The target is an EngC GTPase domain-containing protein from Paenibacillus, and the sequence may cover just one of its domains. The binding site runs along an exposed β-strand and takes in the helices and loops around it. All structures and binding effects described here come from computation, and none has been measured in the laboratory.

Target sequence: MDLKILGWNDLWEQQWTRLDRKDTVPARVIGDFGHKYLVTTAFSADIWAEMTGKLQHELHNRSFFPAIGDWVAVQRLEGEERVIIHGILDRKTCISRQGAGSVTHEQIIAANVDTLFIVCALNNDFNVRRIERYLIMAWNSGVNPVILLSKADLCLDVNERLRLIQEASIDVPLHVISAHNN

Starting binder, a 64-residue minibinder: MLVFFKEDDGFFLVVVFHSKNGKDVMPKKFRRFIEELKEKDDDDDLLEDLEEVFEVILEIVESS

Structure prediction before any mutation:
Amino acid sequence: MDLKILGWNDLWEQQWTRLDRKDTVPARVIGDFGHKYLVTTAFSADIWAEMTGKLQHELHNRSFFPAIGDWVAVQRLEGEERVIIHGILDRKTCISRQGAGSVTHEQIIAANVDTLFIVCALNNDFNVRRIERYLIMAWNSGVNPVILLSKADLCLDVNERLRLIQEASIDVPLHVISAHNN
Amino acid sequence: MLVFFKEDDGFFLVVVFHSKNGKDVMPKKFRRFIEELKEKDDDDDLLEDLEEVFEVILEIVESS
């Protein structure tokens, strides 16, 4: 698999060259299960990965742990169906939520995201203030947000709801979706 | 690459990592997400709506 399909580019290649870790290859994190991760490599679309004990010990805050979208240096083990994470490339961007009621308030959703889709149904769950919070999250993270409003066929006042969102989301792409109005 | 996050109160976040030439991986991830929702929520109208959302996401991603 060509890593360029996963977003590998000259910026990552420059970091990779400076990292200069022997016997490792680049991988992208696609799943986060705490101390166990799912990664994509040039030789496997999905393979289990774990940090070395050394790397895990060196990282003091879970916000520094690998997250979905991170590029990591992995070591392939002969005869094993897993890889070992030895390092994490510097993040370009990071989307996080603030955790409630803890000393560590930041909760990483994903790193190095190109586009964030905010999907909200036009029903009783519609909430402009929640959309605004997601837009602020994207803005602070340097990520391009897009709003998708679904179930428009069930909404009696679509234009009024559109006005509310457009006042809150100047220059943010917005799409209205209806399963019955294809 | 495409990753879905189910939020509370009917919101979803979909994060996209580099869209070009990723078409074959995106449908597989979407199908797995739909299968997980079917086990929790048996709403066929919701599932059809999410398929339309996915197609719109693919169009936007390809045009970027």

The binder's second strand pairs with the target's backbone from Asp114 to Val119. On one side, the binder's strands face target Ile68, Ile118 and Tyr134; on the other, its second helix covers target Phe117, Val119 and Ile177. Each step changes binder residues in the incumbent, the best design so far.

## Step 1

Glu7 to Leu, Phe12 to Glu and Asp49 to Arg give a binder predicted to bind far more weakly than the starting design. It cannot be placed reliably, so only the old contacts offer clues. Leucine cannot keep Glu7's salt bridge to target Arg97, Glu12 would bring charge against hydrophobic target Val119, and Arg49 might repel target Lys151.

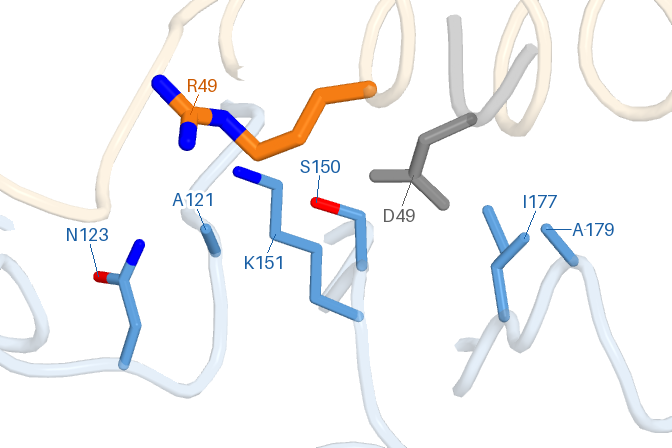
Asp49 to Arg, laid onto the earlier pose near target Ser150 and Lys151, with the old side chain gray, the new one orange and target residues blue. These views use one predicted model apiece and draw its polar contacts as dashes; the discussion ignores those that don't recur across predictions.

## Step 2

Judged against the incumbent, Phe5 to Val, Asn21 to Met and Ile57 to Met diminish predicted binding. The smaller Val5 keeps target Ile109 but loses Ile68, and loop residue Met21 finds no steady partner. Met57 still meets target Phe117 and Leu148, though its flexible chain may fit less snugly.

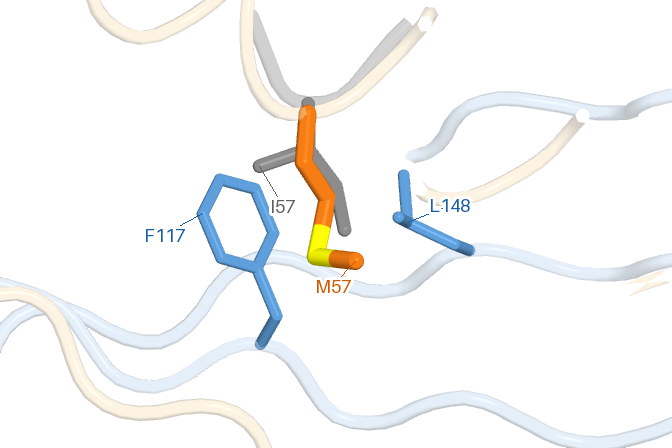
Ile57 to Met, with target Phe117 and Leu148.

## Step 3

For Asp8 to Pro with Asp9 to Gly, the computed verdict is a roughly equivalent binder. Both sit in the loop between the binder's strands. Pro8 only grazes the target, and Gly9 gives up a salt bridge to target Arg130, which suggests that this bridge is dispensable. The incumbent stays.

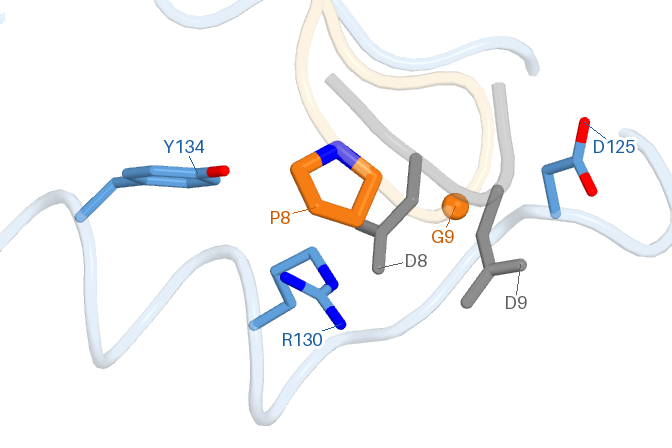
Asp8 to Pro and Asp9 to Gly, with target Asp125, Arg130 and Tyr134.

## Step 4

With Phe17 to Asp, Gly22 to Ser and Val25 to Tyr, the binder is predicted to bind more strongly. At the end of the second strand, Asp17 trades several phenylalanine contacts for a salt bridge to target Arg28, despite the like charge of target Asp114 nearby. In the first helix, Ser22 brushes target Ile5, while the large Tyr25 reaches target Met1, Ile5 and Leu6, where valine had no steady contact. The bridge and the new packing may both help. All three changes carry forward.

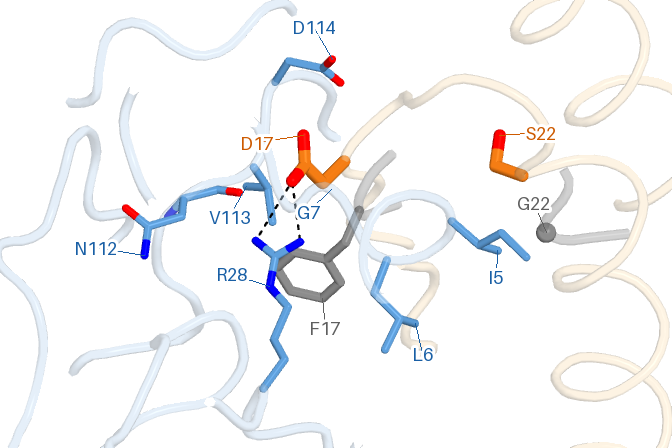
Phe17 to Asp and Gly22 to Ser, with target Ile5, Arg28 and Asp114.

## Step 5

Against the new incumbent, Leu13 to Arg, Glu52 to Lys and Ile57 to Thr sharply reduce predicted binding. No trustworthy arrangement emerges. Leu13 lies against target Leu116, Ile118 and Tyr134, where a buried charge would probably be costly. In the second helix, Thr57 would bring a hydroxyl to target Phe117 and Leu148, and Lys52 reverses the charge beside target Ile177.

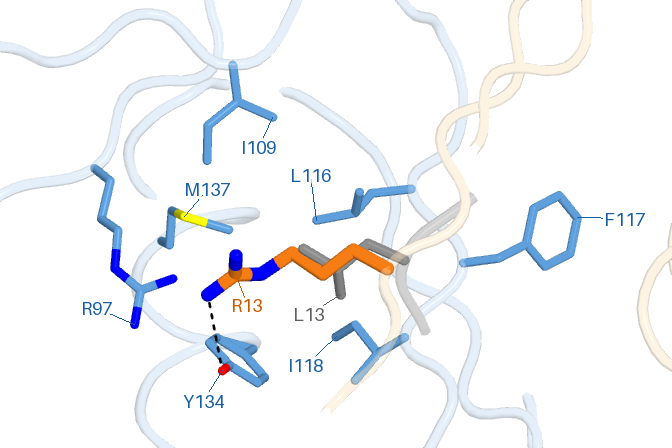
Leu13 to Arg, with target Leu116, Ile118 and Tyr134.

## Step 6

The verdict on Asp17 to Lys, Glu48 to Val and Ile57 to Val is a severely impaired binder, by prediction. Its position on the target is uncertain. Lys17 would replace attraction to target Arg28 with repulsion, and Val57 offers less to target Phe117 and Leu148. Glu48 has no steady contact to lose.

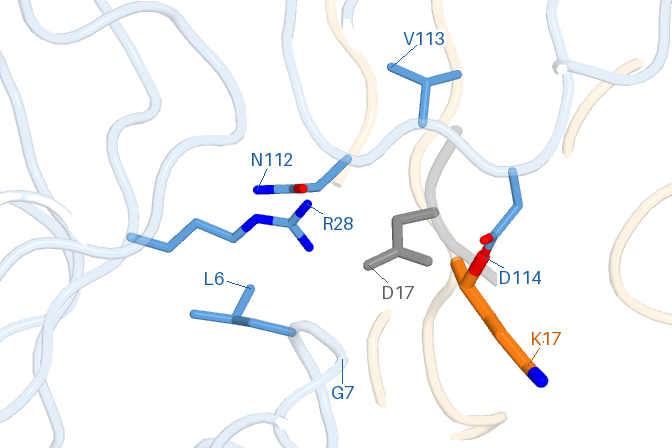
Asp17 to Lys, with target Arg28, Val113 and Asp114.

## Step 7

Asp9 to Asn, Phe12 to Leu and Lys20 to Glu yield a binder expected to bind more strongly. Asn9 gives up the salt bridge but rests against target Arg130 and hydrogen-bonds to target Tyr134. Leu12 keeps both backbone pairing and side-chain contact with target Val119. Glu20 hardly touches target Lys4, though its charge may suit that neighbor better. The three enter the incumbent together.

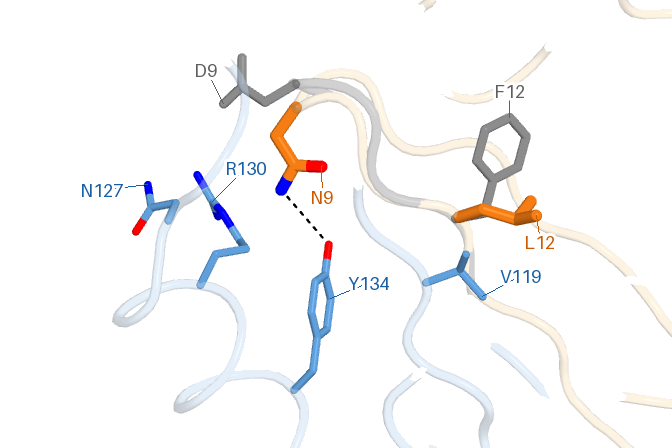
Phe12 to Leu and Asp9 to Asn, with target Val119, Arg130 and Tyr134.

## Step 8

Relative to the incumbent, Met1 to Arg, Val3 to Thr and Phe11 to His greatly diminish computed binding. The complex cannot be modelled with confidence. Phe11 nestles among target Ile118, Cys120, Arg130, Ile131 and Tyr134, a largely hydrophobic pocket that probably suits polar histidine poorly. On the first strand, Arg1 would face target Arg28, and Thr3 adds polarity beside target Ile68.

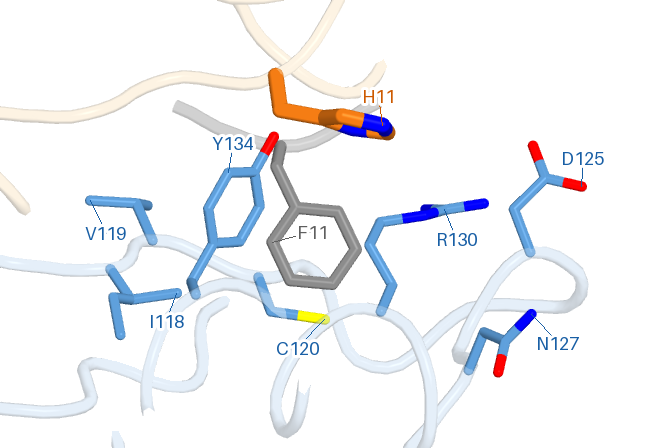
Phe11 to His, with target Ile118, Cys120, Arg130 and Tyr134.

## Step 9

For Asp49 to Glu, Glu52 to Asp and Val53 to Met, the predicted verdict is a much poorer binder. Glu49 hydrogen-bonds to target Ser150 instead of the Lys151 backbone, Asp52 moves from target Ile177 to Asn182, and Met53 keeps target Val119 and Ile177. Side-chain length may matter along this helix, but these modest shifts do not fully explain so large a loss.

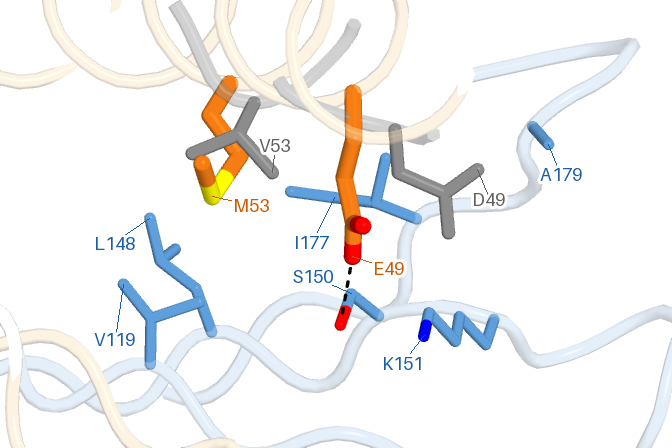
Asp49 to Glu and Val53 to Met, with target Val119, Ser150, Lys151 and Ile177.

## Step 10

With Val15 to Leu, His18 to Lys and Ser19 to Gly, the binder is modelled as binding more strongly. The longer Leu15 keeps target Val113 and adds Leu116, plausibly filling hydrophobic space beside the paired strands. Lys18 loses a backbone hydrogen bond to target Asp114, but binder Glu20 now pairs with the backbone of target Lys4, perhaps helped by the flexible Gly19. This becomes the incumbent.

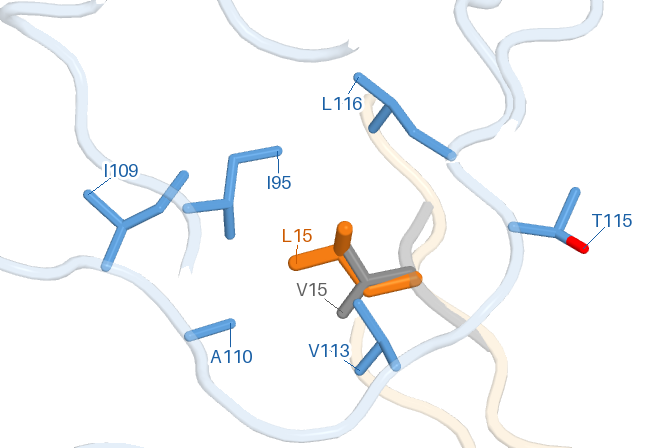
Val15 to Leu, with target Ile95, Val113 and Leu116.

## Step 11

Measured against that design's prediction, Phe11 to Met, Glu52 to Leu and Ile57 to Val greatly weaken computed binding. Met11 loses target Ile118 and Ile131, suggesting that a slender chain cannot fill the ring's pocket. Leu52 gains contact with target Ile177, but Val57 loses target Leu148, and the whole binder shifts.

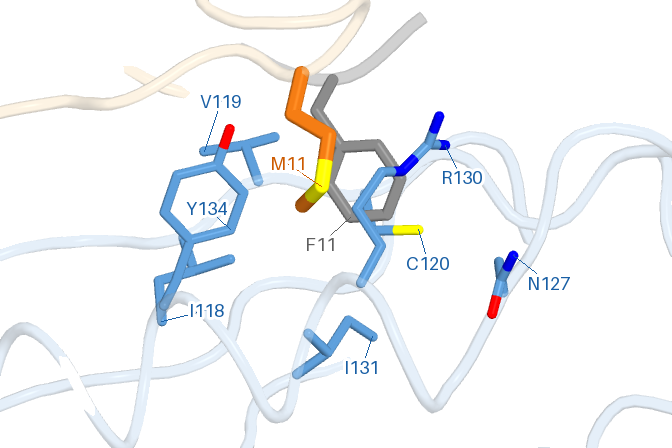
Phe11 to Met, with target Ile118, Cys120, Ile131 and Tyr134.

## Step 12

The computed verdict on Leu13 to Tyr, Tyr25 to Phe and Val53 to Ala is a heavily impaired binder. Tyr13 reaches target Ile109 but loses Ile118, and the binder is displaced, perhaps because the ring is too bulky. Little Ala53 no longer reaches target Ile177. Phe25 keeps target Ile5 and Leu6, making it a less likely cause.

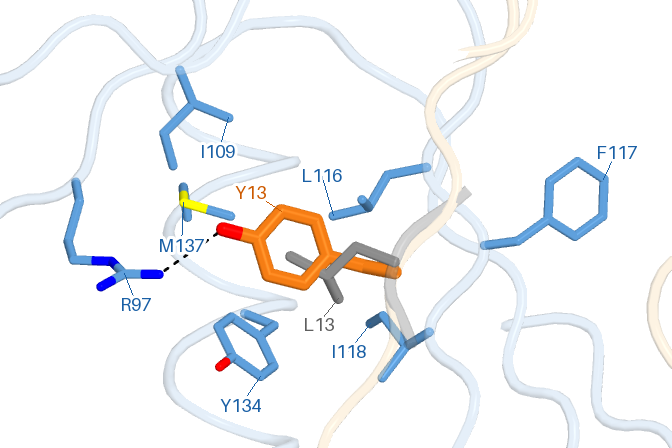
Leu13 to Tyr, with target Ile109, Leu116, Ile118 and Tyr134.

## Step 13

Glu20 to Asp, Glu48 to Phe and Val61 to Thr give a binder predicted to bind about as strongly as the incumbent. Asp20 keeps the backbone pairing with target Lys4 and is no longer close to the like-charged target Asp2. Phe48 touches target Lys151 without the former salt bridge, and Thr61 only skims target Phe117. These positions may be tolerant, or their effects may cancel. None is kept.

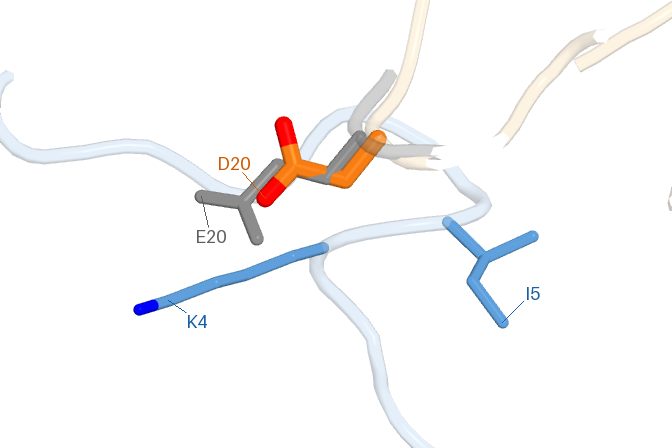
Glu20 to Asp, with target Lys4 and Ile5.

## Step 14

Compared with the incumbent, Phe5 to Gln and Gly10 to Asp improve predicted binding. Gln5 settles against target Ile109, which phenylalanine only brushed. Asp10 pairs with the backbone of target Ala121 and hydrogen-bonds to target Asn123, while binder Asp8 gains a salt bridge to target Arg130. This anchoring of the loop may outweigh the like charge of target Asp125 nearby. Both changes carry forward.

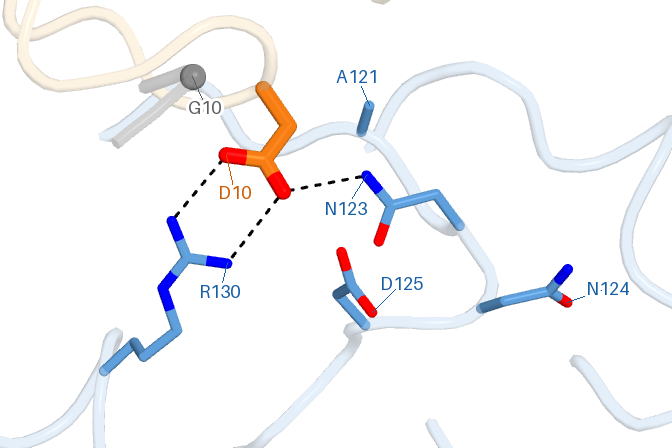
Gly10 to Asp, with target Ala121, Asn123, Asp125 and Arg130.

## Step 15

For Val3 to Thr, Val56 to Lys and Ile57 to Val, the predicted verdict is an impaired binder. Thr3 touches target Ile68, and Lys56 keeps target His175 and Ile177, but both bring polar groups to largely hydrophobic surfaces. The shorter Val57 again loses target Leu148, which may also contribute.

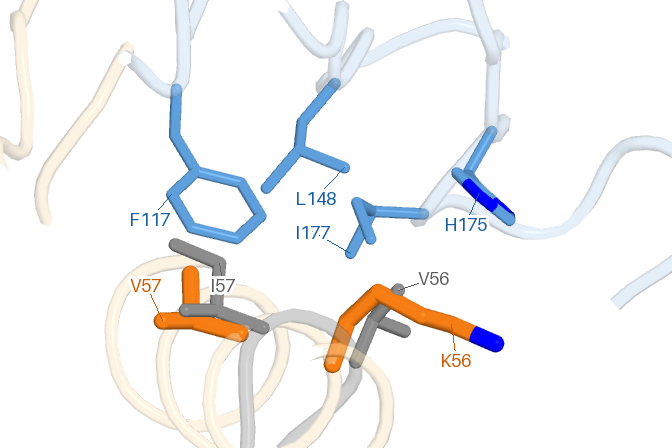
Val56 to Lys and Ile57 to Val, with target Phe117, Leu148, His175 and Ile177.

## Step 16

With Leu12 to Phe, Glu52 to Arg and Ile57 to Glu, the binder is expected to bind far more weakly. No dependable placement is found. Earlier incumbents accommodate Phe12, so suspicion falls more on the helix. Glu57 would press a charge against target Phe117 and Leu148, and Arg52 reverses the charge beside target Ala179.

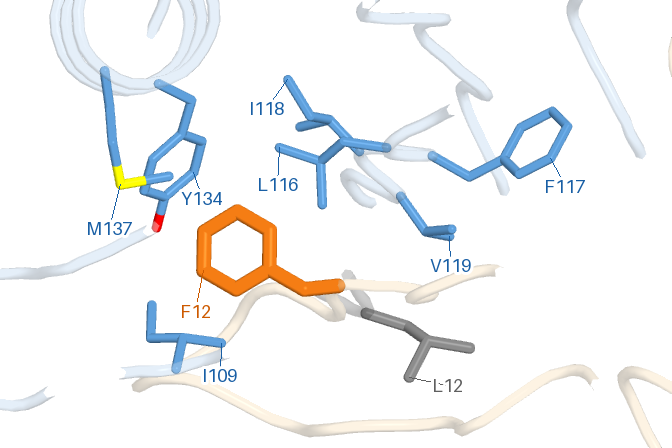
Leu12 to Phe, with target Phe117, Ile118 and Val119.

## Step 17

Judged against the incumbent, Glu7 to Asp, Leu12 to Ile and Glu48 to Asp sharply diminish modelled binding. Asp7 keeps target Arg97 and Tyr134 and even adds a bridge to Arg130. Ile12 keeps its backbone pairing, and Asp48 loses only glancing contacts. Elsewhere, binder Asp10 loses its bond to target Asn123, and binder Asp45 its bridge to target Lys151. The contacts leave the size of the drop unexplained.

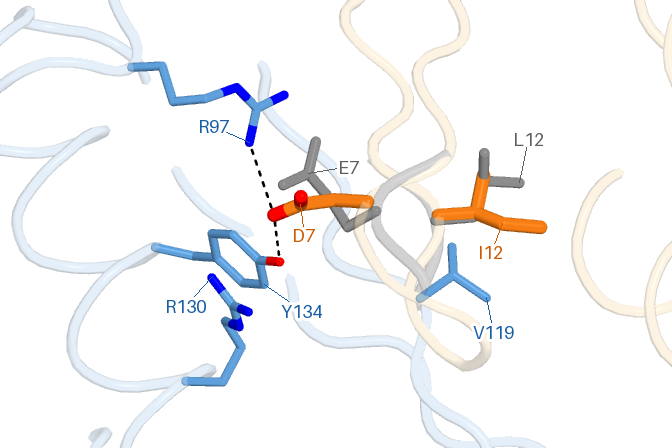
Glu7 to Asp and Leu12 to Ile, with target Arg97, Val119, Arg130 and Tyr134.

## Step 18

The computed verdict on Glu7 to Ile with Asp49 to Val is a greatly impaired binder. Ile7 still touches target Tyr134 but loses the hydrogen bond to it and the salt bridge to target Arg97. Val49 stays by target Ser150 but cannot hydrogen-bond to the backbone of Lys151 and Ala179. Hydrophobic contact apparently cannot replace these polar links.

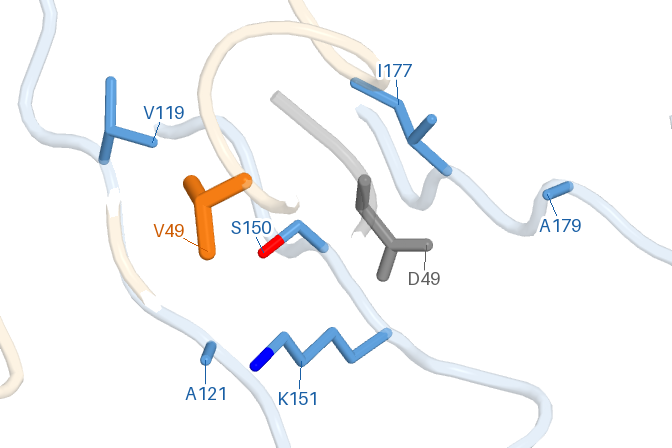
Asp49 to Val, with target Ser150, Lys151 and Ala179.

## What this target wants

The best design is the incumbent from step 14, which accumulates the changes of steps 4, 7, 10 and 14. It is predicted to bind far better than the start, with a confidently modelled interface.

Final sequence: MLVFQKEDNDFLLVLVDKGENSKDYMPKKFRRFIEELKEKDDDDDLLEDLEEVFEVILEIVESS

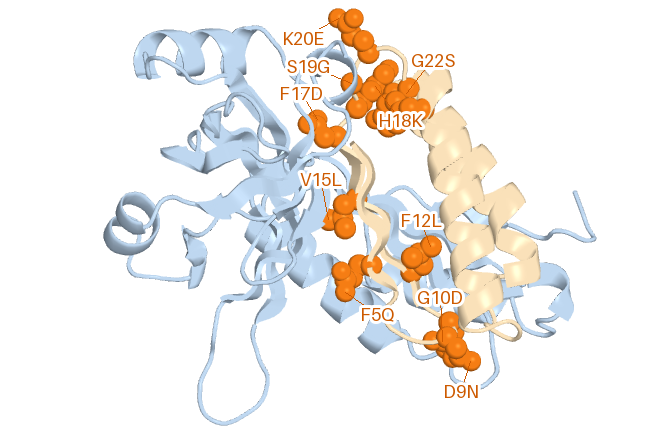
The final complex, with the target pale blue, the binder pale orange and side chains that differ from the start as orange spheres.

Because changes always came in groups, each preference is an inference. The predictions favor a binder strand paired along the target's edge from Asp114 to Ala121, with well-fitted hydrophobic side chains: Phe11 in the pocket by target Ile118 and Tyr134, and Leu13 and Leu15 against target Leu116. On the other face, they favor binder Val53, Val56 and Ile57 over target Val119, Ile177, Phe117 and Leu148, with Tyr25 reaching target Ile5 from the first helix.

Around this core, they favor precisely placed acids: binder Glu7 at target Arg97 and Tyr134, Asp10 at Asn123, Asp17 at Arg28, and Asp49 at the backbone of Lys151 and Ala179. Binder positions 8, 9, 20 and 61 look more forgiving.

The predictions argue against putting charge into the hydrophobic core, changing the size of its side chains at binder positions 11, 13, 53 and 57, or facing target Arg28 or Lys151 with a positive residue. They also discourage replacing binder Glu7, Asp49 or Glu52, even with the other acid.